# Mutating a helical minibinder on the open face of a Plasmodiidae leucine-rich repeat protein

The target is a leucine-rich repeat protein from Plasmodiidae, the malaria parasite family; the sequence below may be only one domain of it. The chemical problem is a mixed surface. Rows of parallel strands present acidic side chains right beside tyrosines and tryptophans, with a few lysines scattered among them. A binder has to answer the negative charge and also lie well against flat aromatic rings, often with the same side chain.

Target sequence: MASYNVLGELTTFNEDETIITHQYSRIKKIENIEKCKKLKTLKLISNCIEKLENLENNVQLEHLELYENMIKKIENISMLINLKVLDLSFNKIKIIENLETLVNLEELYLSSNKISKIENLQNCKKLRLLELGYNKIRMIENIEHLTNLEELWLGKNKIEQINLPYLPKLKKLSVQHNRLTDICEKSIKNILCVEELYISYNKINHIIDTFKDLKHLKVFDLSYNEINNISICSYLKSLEELWLNNNNIDNLEMIKKLSTIENLKTLYLEKNKIQDNLKENYRKTIIHILPQLKQLDALPIPSSPTLQK

The starting point was a 75-residue minibinder that lays one long helix across those strands, with a strand and loop reaching the far end of the site.

Starting binder: MKETLQIGDYEVTIEYRPDGVVAVELEPTVDDLTADELRSVVFEAKRIARRYAGEVELTYLGADADLAEIVEEMQ

This is the structural model for those sequences.
Amino acid sequence: MASYNVLGELTTFNEDETIITHQYSRIKKIENIEKCKKLKTLKLISNCIEKLENLENNVQLEHLELYENMIKKIENISMLINLKVLDLSFNKIKIIENLETLVNLEELYLSSNKISKIENLQNCKKLRLLELGYNKIRMIENIEHLTNLEELWLGKNKIEQINLPYLPKLKKLSVQHNRLTDICEKSIKNILCVEELYISYNKINHIIDTFKDLKHLKVFDLSYNEINNISICSYLKSLEELWLNNNNIDNLEMIKKLSTIENLKTLYLEKNKIQDNLKENYRKTIIHILPQLKQLDALPIPSSPTLQK
Amino acid sequence: MKETLQIGDYEVTIEYRPDGVVAVELEPTVDDLTADELRSVVFEAKRIARRYAGEVELTYLGADADLAEIVEEMQ
Repeated sequence: MASYNVLGELTTFNEDETIITHQYSRIKKIENIEKCKKLKTLKLISNCIEKLENLENNVQLEHLELYENMIKKIENISMLINLKVLDLSFNKIKIIENLETLVNLEELYLSSNKISKIENLQNCKKLRLLELGYNKIRMIENIEHLTNLEELWLGKNKIEQINLPYLPKLKKLSVQHNRLTDICEKSIKNILCVEELYISYNKINHIIDTFKDLKHLKVFDLSYNEINNISICSYLKSLEELWLNNNNIDNLEMIKKLSTIENLKTLYLEKNKIQDNLKENYRKTIIHILPQLKQLDALPIPSSPTLQK
Repeated sequence: MKETLQIGDYEVTIEYRPDGVVAVELEPTVDDLTADELRSVVFEAKRIARRYAGEVELTYLGADADLAEIVEEMQ
């Protein structure tokens, strides 16, 4: 039998506390902090908390971090209007709700829950980071009001189509491990500031022409897809890393066009037909036609020609 | 993709690799660090690393064997 600890009995709190942190402490209930009216930060990470409750006096909270607990419902936090960070990742939440008063929220972490729909975020207009990985989401929707969003993390969901609204500040987007077969033209034009785009482990077989408009893209992860034509990638002049491993690429002339990308330092190209076709000549051929590379397939490329065979 | 961050008294390197591994290296920058501090750093590092939808692997680069064992327990 496992015993539980009582918050407030492990460490006696005074009313002037601004930070309370108890992790890995087998705490089951939020309690005994009512007098801590100056509390700015509450971190009860990796405990056994089942319910958001007893926070009505802690109205100065800016950071509420309850990562890895047993919470099933977002509730009883509407008075916490000063919240900037809410972390409820690794809980048992099914519904995004009761966030409409949290108008100062900048970061929302809800990864590894049971969420099936993005909703009820329209008043969180200061949101810069939204993390919803490892859920059951099928559609990107209801985020058009999040015009300050800089990072959107949606890996390990069930998304079949990308419909992105205008997100002028979006720099990092991940839709890894979803069910995508394409990304529509309108969505690409809505995220022109993106610098890192992670689309690995989908069923994408075509890179549409509008991708050439992603002029700020530095990291493009297309690994583990079904791509055979990468000609559009030669237009991505800001690219530093291109991940093409585990696709269907068999054309050396398409790879050679990447030589025009001066900043391209890292290429993953293994596990494509071109590797099989070139056999023992694969590595030296790619290094020869792409002299700007510093790394191919996770192995550094020495600067001296005498070190390469 | 690799980034290096300061988290508490640790320099943390997070590398997302094409085989689906997210490698996290934890290097202490001072001596006499506690287990509680390390656990906090590990959690913050794991929160960042898990964004890449990969399998996180932790490596402790300090010399303290007891802290290294804690990192292994938190894999």

The structures and binding effects described here were all computed, not measured, so experiments could turn out differently.

## P18Q and R50H

Under P18Q plus R50H, the affinity of this binder was predicted to move upward, and the double mutant became the running best. Binder residue 18 sits in a loop, where Pro18 had rested on target Trp243 and Tyr268. Gln18 kept both, also touched Asn245, and added a hydrogen bond to Glu270. On the helix, Arg50 had hydrogen-bonded to target Tyr67 and packed on Phe90; His50 kept Phe90, added Tyr134, and hydrogen-bonded to Ser112 instead. A polar side chain beside Glu270 probably suits the loop better than proline, but the two mutations were not separated.

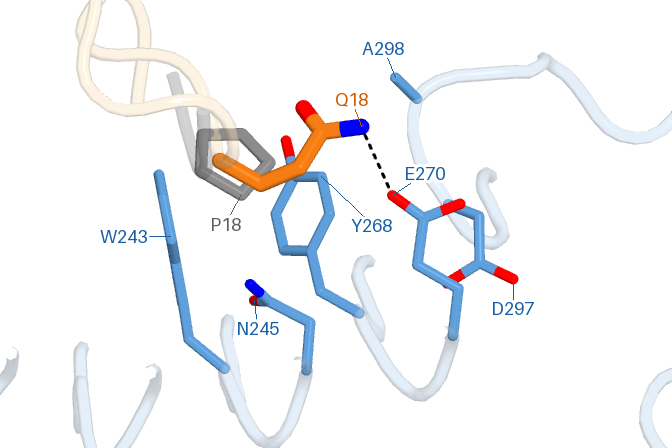
Close-up of P18Q near target Trp243, Asn245, Tyr268 and Glu270, with the old side chain in gray, the new one in orange and the target's residues in blue. The close-ups each come from a single predicted structure, whose polar contacts are dashed; only those that persist from model to model count as bonds in the text.

## S40L and F43Y

S40L plus F43Y on the target: probable improvement, by the model's reckoning, and this mutant became the new running best. Both positions are on the binder's helix. Ser40 had hydrogen-bonded to target Gln23, while Leu40 packed against it. Phe43 had packed on target Ile45 and Tyr67; Tyr43 kept those contacts and gained hydrogen bonds to Glu65 and Asp87. The likely reason is that tyrosine stays aromatic while offering a polar group to the acids, though the share owed to Leu40 is unknown.

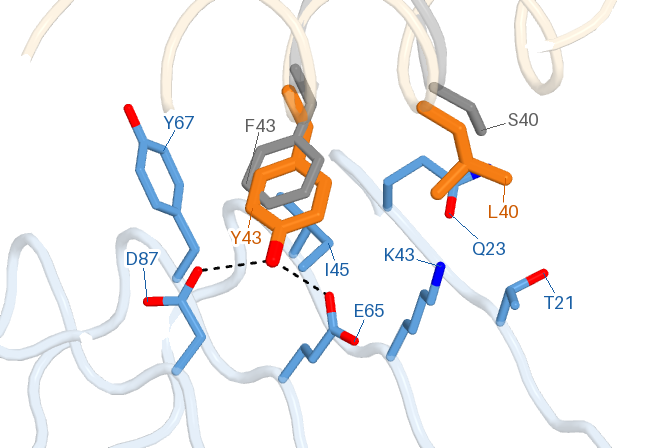
Close-up of F43Y and S40L near target Gln23, Ile45, Glu65, Tyr67 and Asp87.

## Y43R and Y52F

Basically, Y43R with Y52F was predicted to push binding downward, so the running best stayed put. Arg43 left target Ile45, Glu65, Tyr67 and Asp87, turning to Tyr24, Ser46 and a salt bridge with Glu68. Further along the helix, Phe52 still packed on target Trp153 and Tyr198, as Tyr52 had, but the hydrogen bond from its backbone to Gln176 was gone. Perhaps the new charge pairing did not repay the lost aromatic contacts at position 43; the pair leaves that open.

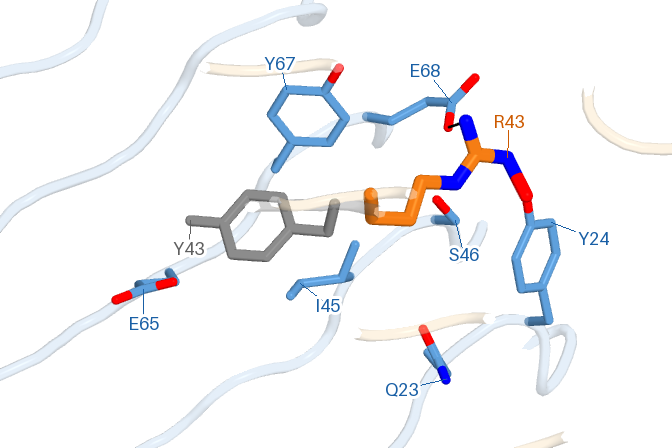
Close-up of Y43R near target Tyr24, Ile45, Ser46, Glu65, Tyr67 and Glu68.

## G20Y

Under G20Y, the affinity of this binder was predicted to move sharply downward, and the mutation was dropped. Gly20, on a binder strand, had made only a glancing contact with target Tyr201. Tyr20 packed on that residue properly, yet the hydrogen bond from the backbone of binder Gly54 to target Tyr134 disappeared. The bulk of the new side chain may have disturbed the fit, but the contacts alone do not explain so large a drop.

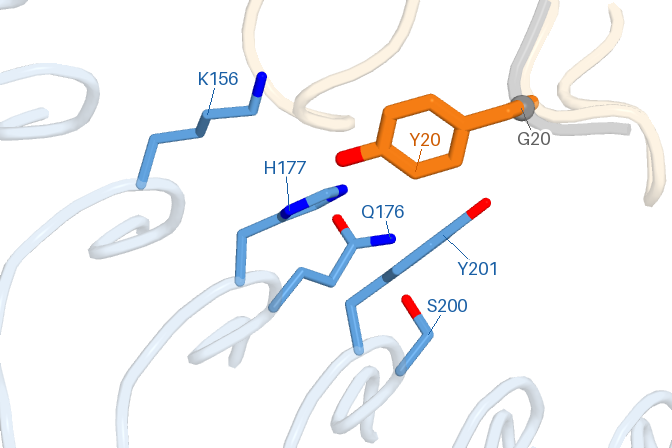
Close-up of G20Y near target Gln176, Ser200 and Tyr201.

## Q18H and L40I

Q18H plus L40I on the target: probable wash, according to the prediction, so the running best was kept. His18 held on to target Trp243, Tyr268 and the hydrogen bond to Glu270, and added contacts with Asn245, including a hydrogen bond from its backbone. Ile40 packed on target Gln23 just as Leu40 had. Elsewhere, binder His50 lost its hydrogen bond to target Tyr67, and Gly54 lost its own to Tyr134. Histidine is polar and can hydrogen-bond like glutamine, which may be why little changed.

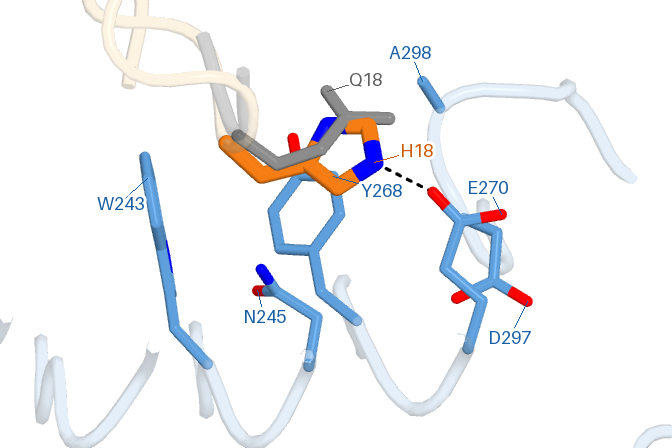
Close-up of Q18H near target Trp243, Asn245, Tyr268 and Glu270.

## L40F and A53F

Basically, L40F with A53F was predicted to push binding far downward, and neither mutation was kept. Phe40 packed on target Thr21 as well as Gln23. Ala53, in the loop after the helix, had touched target Gly155 and Gln176; Phe53 spread over Gly133, Tyr134, Gly155, Lys156 and Gln176, but lost the backbone hydrogen bond to His177. Binder Tyr16 also lost its hydrogen bond to target Asp221. More contact came with a much worse prediction, perhaps because two large rings crowded the interface.

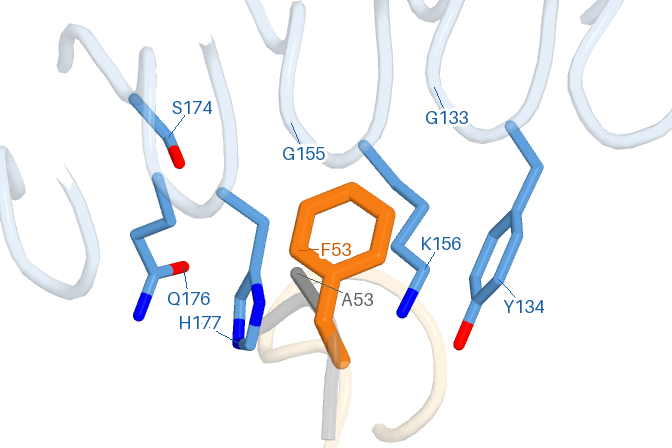
Close-up of A53F near target Gly133, Tyr134, Gly155, Lys156 and Gln176.

## R51K and A53K

Under R51K plus A53K, the affinity of this binder was predicted to move sharply downward, and the running best held. Arg51, on the helix, had hydrogen-bonded to target Tyr109, formed a salt bridge with Glu151 and packed on Trp153. Ala53 had its small contacts with Gly155 and Gln176. The model could not place this mutant reliably, so no new contacts can be described. Lys51 retains the positive charge, so charge alone evidently did not secure the pair.

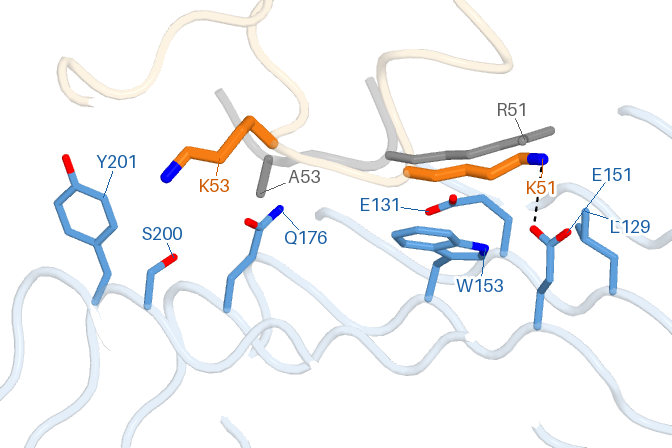
Close-up of R51K and A53K near target Glu131, Glu151, Trp153 and Gln176.

## R51H

R51H on the target: probable improvement, again as computed, and this single mutant became the new running best. His51 gave up Arg51's hydrogen bond to target Tyr109 and its salt bridge with Glu151. In return it packed on Leu129, Glu131 and Trp153 and hydrogen-bonded to Glu131. An aromatic, polar ring probably suits this mix of tryptophan and acid. Because the mutation was made alone, the gain can be assigned to it.

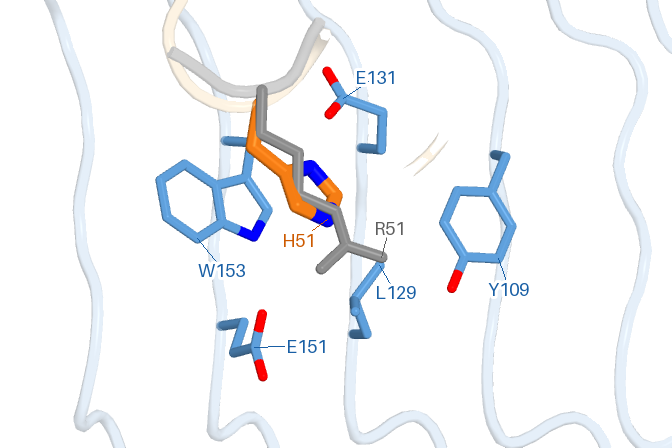
Close-up of R51H near target Tyr109, Leu129, Glu131, Glu151 and Trp153.

## Q18F and Y52I

Basically, Q18F with Y52I was predicted to push binding far downward, so nothing was carried forward. Gln18 had been packing on target Trp243 and Tyr268 and hydrogen-bonding to Glu270, and its backbone bonded to Asn245. Tyr52 had packed on Trp153 and Tyr198. The mutant had no dependable predicted placement. Phe18 cannot make the side-chain hydrogen bond and Ile52 has no ring, so either loss could have contributed.

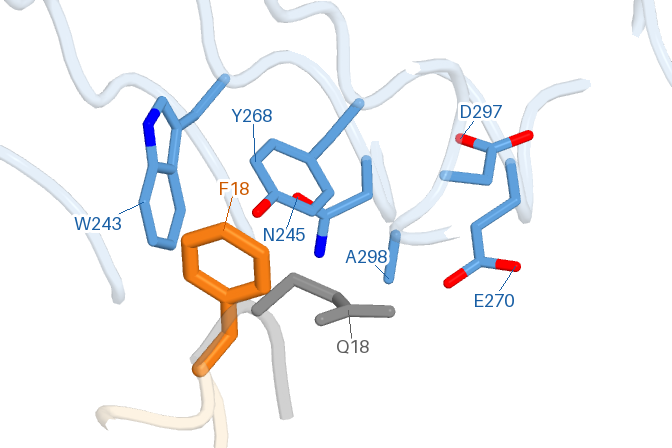
Close-up of Q18F, laid onto the earlier design's pose, near target Trp243, Asn245, Tyr268 and Glu270.

## L40R

Under L40R, the affinity of this binder was predicted to move downward, and Leu40 stayed. Leu40 had packed on target Thr21 and Gln23, whereas Arg40 only grazed Gln23. Binder Asp36 and Arg39 lost their contacts with Gln23 too, and Tyr43 no longer packed on Asp87. Arg40 found no acidic partner, which probably left its charge unrewarded. This was a single mutation, so the loss belongs to it.

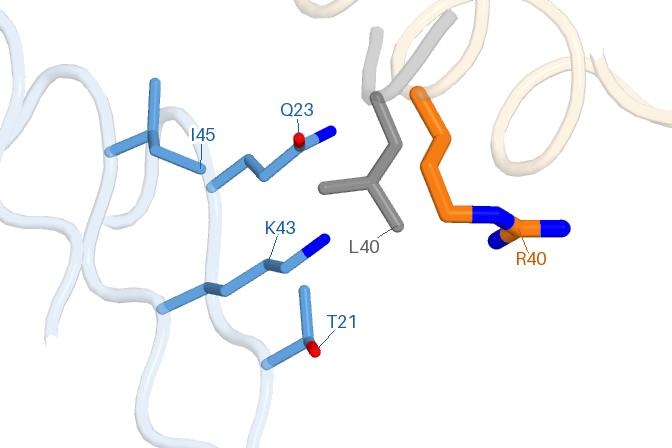
Close-up of L40R near target Thr21, Gln23, Lys43 and Ile45.

## Q18L and R47L

Q18L plus R47L on the target: probable impairment, and a large one in the prediction, so the running best was unchanged. Arg47, mid-helix, had formed salt bridges with target Glu65 and Asp87 and packed on Tyr109. Again, the modelled complex was too uncertain to read contacts from. Leucine cannot replace either the charge at 47 or the side-chain hydrogen bond at 18, though the pair does not show which mattered more.

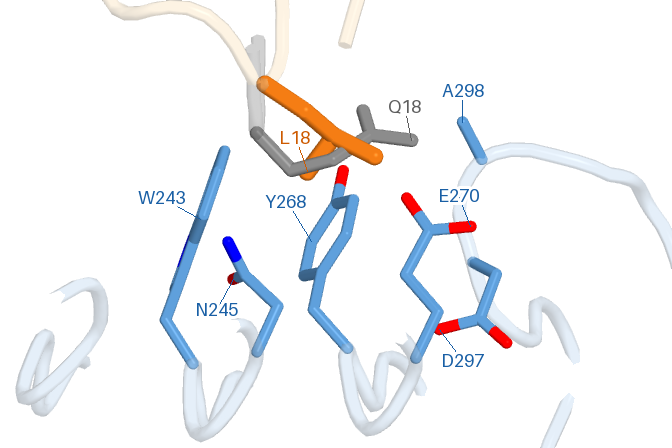
Close-up of Q18L near target Trp243, Asn245, Tyr268 and Glu270.

## Q18I and R47W

Basically, Q18I with R47W was predicted to push binding far downward, and both mutations were discarded. The same two binder positions were involved, and once more no trustworthy placement emerged. Trp47 could in principle still stack near target Tyr109, but it carries no charge to offer Glu65 and Asp87. That may be the costlier change; Ile18 clouds the comparison.

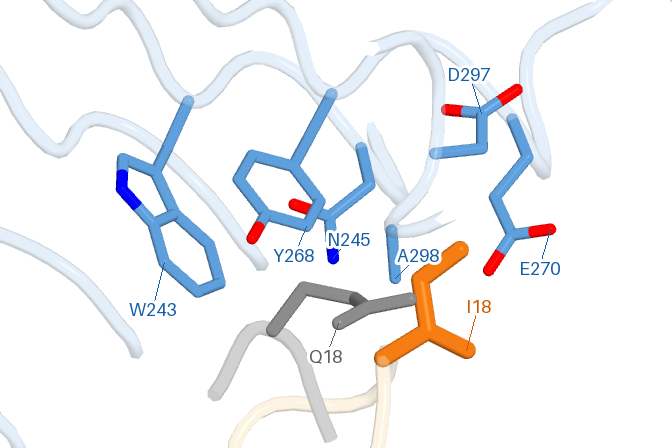
Close-up of Q18I near target Trp243, Asn245, Tyr268 and Glu270.

## Q18R and L40I

Under Q18R plus L40I, the affinity of this binder was predicted to move sharply downward, leaving the running best in place. On paper, Arg18 looked well placed: it packed on target Trp243, Tyr268 and Glu270, made a salt bridge with Glu270, and hydrogen-bonded to the backbone of Asp297. Ile40 kept Leu40's contacts with Thr21 and Gln23. Binder Tyr16 lost its hydrogen bond to target Asp221, but the contacts do not really account for the size of the drop.

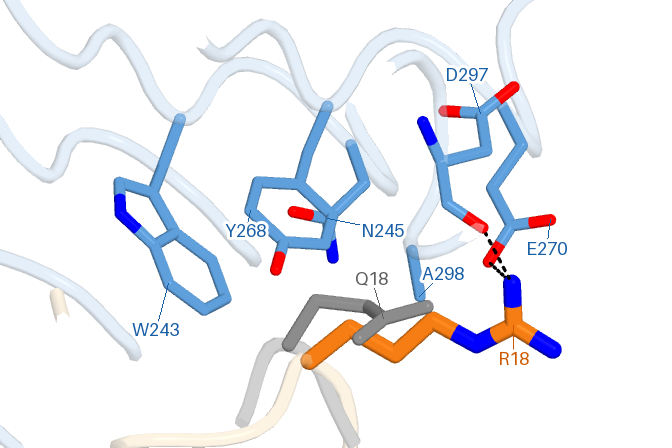
Close-up of Q18R near target Trp243, Tyr268, Glu270 and Asp297.

## L40R and R47E

L40R plus R47E on the target: probable impairment, predicted to be large, and the running best stood. No reliable arrangement was predicted. Glu47 would put a negative charge where Arg47 had paired with target Glu65 and Asp87, so repulsion is a reasonable inference. L40R had already looked unfavorable by itself, and probably added to the loss.

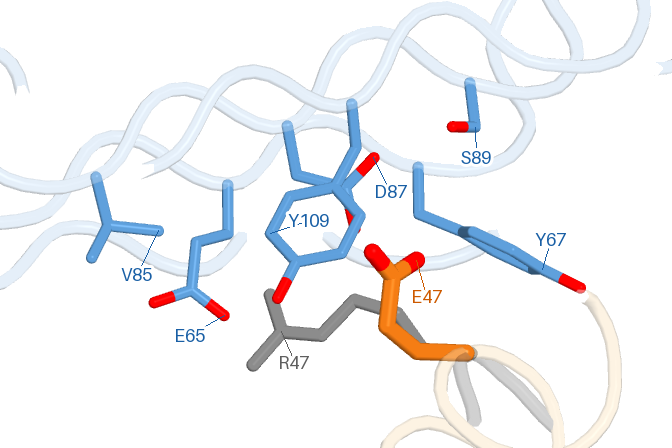
Close-up of R47E, laid onto the earlier design's pose, near target Glu65, Asp87 and Tyr109.

## A53V

Basically, A53V was predicted to push binding nowhere, so Ala53 was retained. Val53 touched more of the target than Ala53 had, adding Tyr134, Lys156 and His177 to Gly155 and Gln176, and its backbone hydrogen-bonded to Gln176. Against that, binder Tyr16 lost its hydrogen bonds to target Ser200 and Asp221, and Tyr52 lost its backbone bond to Gln176. The gains and losses may simply have offset each other.

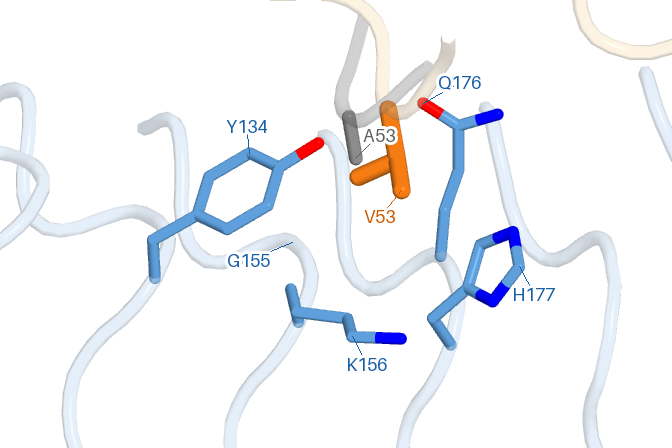
Close-up of A53V near target Tyr134, Gly155, Lys156, Gln176 and His177.

## Y43R and H51I

Under Y43R plus H51I, the affinity of this binder was predicted to move sharply downward, and neither was adopted. Tyr43 had been packing on target Ile45, Glu65, Tyr67 and Asp87 and hydrogen-bonding to both acids; His51 had its contacts with Leu129, Glu131 and Trp153. The mutant could not be placed with any assurance. Ile51 has neither a ring nor a polar group, which may have hurt, but Arg43 was changed alongside it.

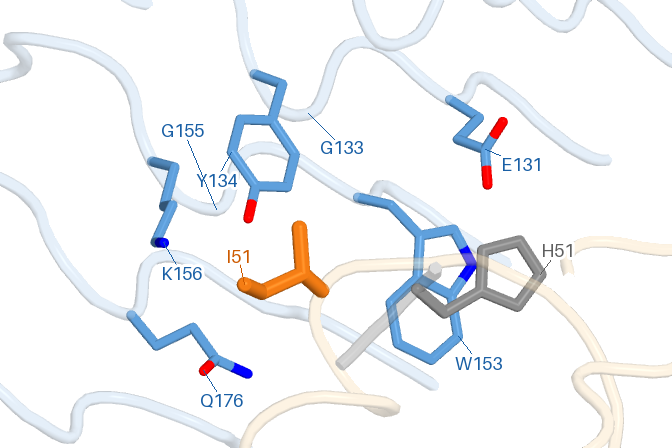
Close-up of H51I near target Glu131, Trp153, Gly155 and Gln176.

## The design that came out on top

The overall best was the R51H mutant, which carries P18Q, S40L, F43Y, R50H and R51H relative to the start. Its predicted binding was far better than the starting design's, and its modelled interface was confident.

Final binder: MKETLQIGDYEVTIEYRQDGVVAVELEPTVDDLTADELRLVVYEAKRIAHHYAGEVELTYLGADADLAEIVEEMQ

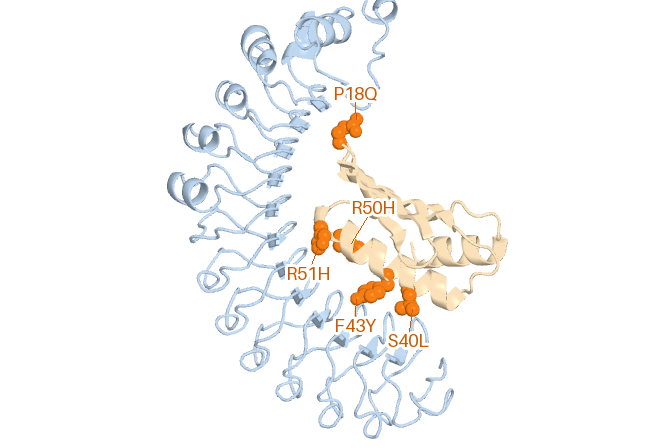
The whole final complex, with the target in pale blue, the binder in pale orange, and the side chains that differ from the start as orange spheres.

## What this target wants from a binder

The predictions favor a helix whose side chains meet acids and aromatics together. At position 43, that means tyrosine, against target Ile45, Glu65, Tyr67 and Asp87; arginine appeared there only in losing pairs. At 47, keep arginine for Glu65 and Asp87. Leucine, tryptophan and glutamate all fared much worse, though always with a second mutation. At 51, histidine beat arginine cleanly, while lysine and isoleucine sat in losing pairs.

Position 18 favors a polar, uncharged side chain near Glu270. Glutamine was kept and histidine looked equivalent in a pair, whereas phenylalanine, leucine, isoleucine and arginine all came with large predicted losses in pairs. Position 40 favors a modest greasy residue such as leucine near Thr21 and Gln23, and arginine is best avoided. Tyr52 is worth keeping, with the caveat that its replacements were never tested alone.

Where the binder comes close, stay small: glycine at 20, and alanine or valine at 53. Above all, neither extra contact nor a new salt bridge guaranteed a better prediction here.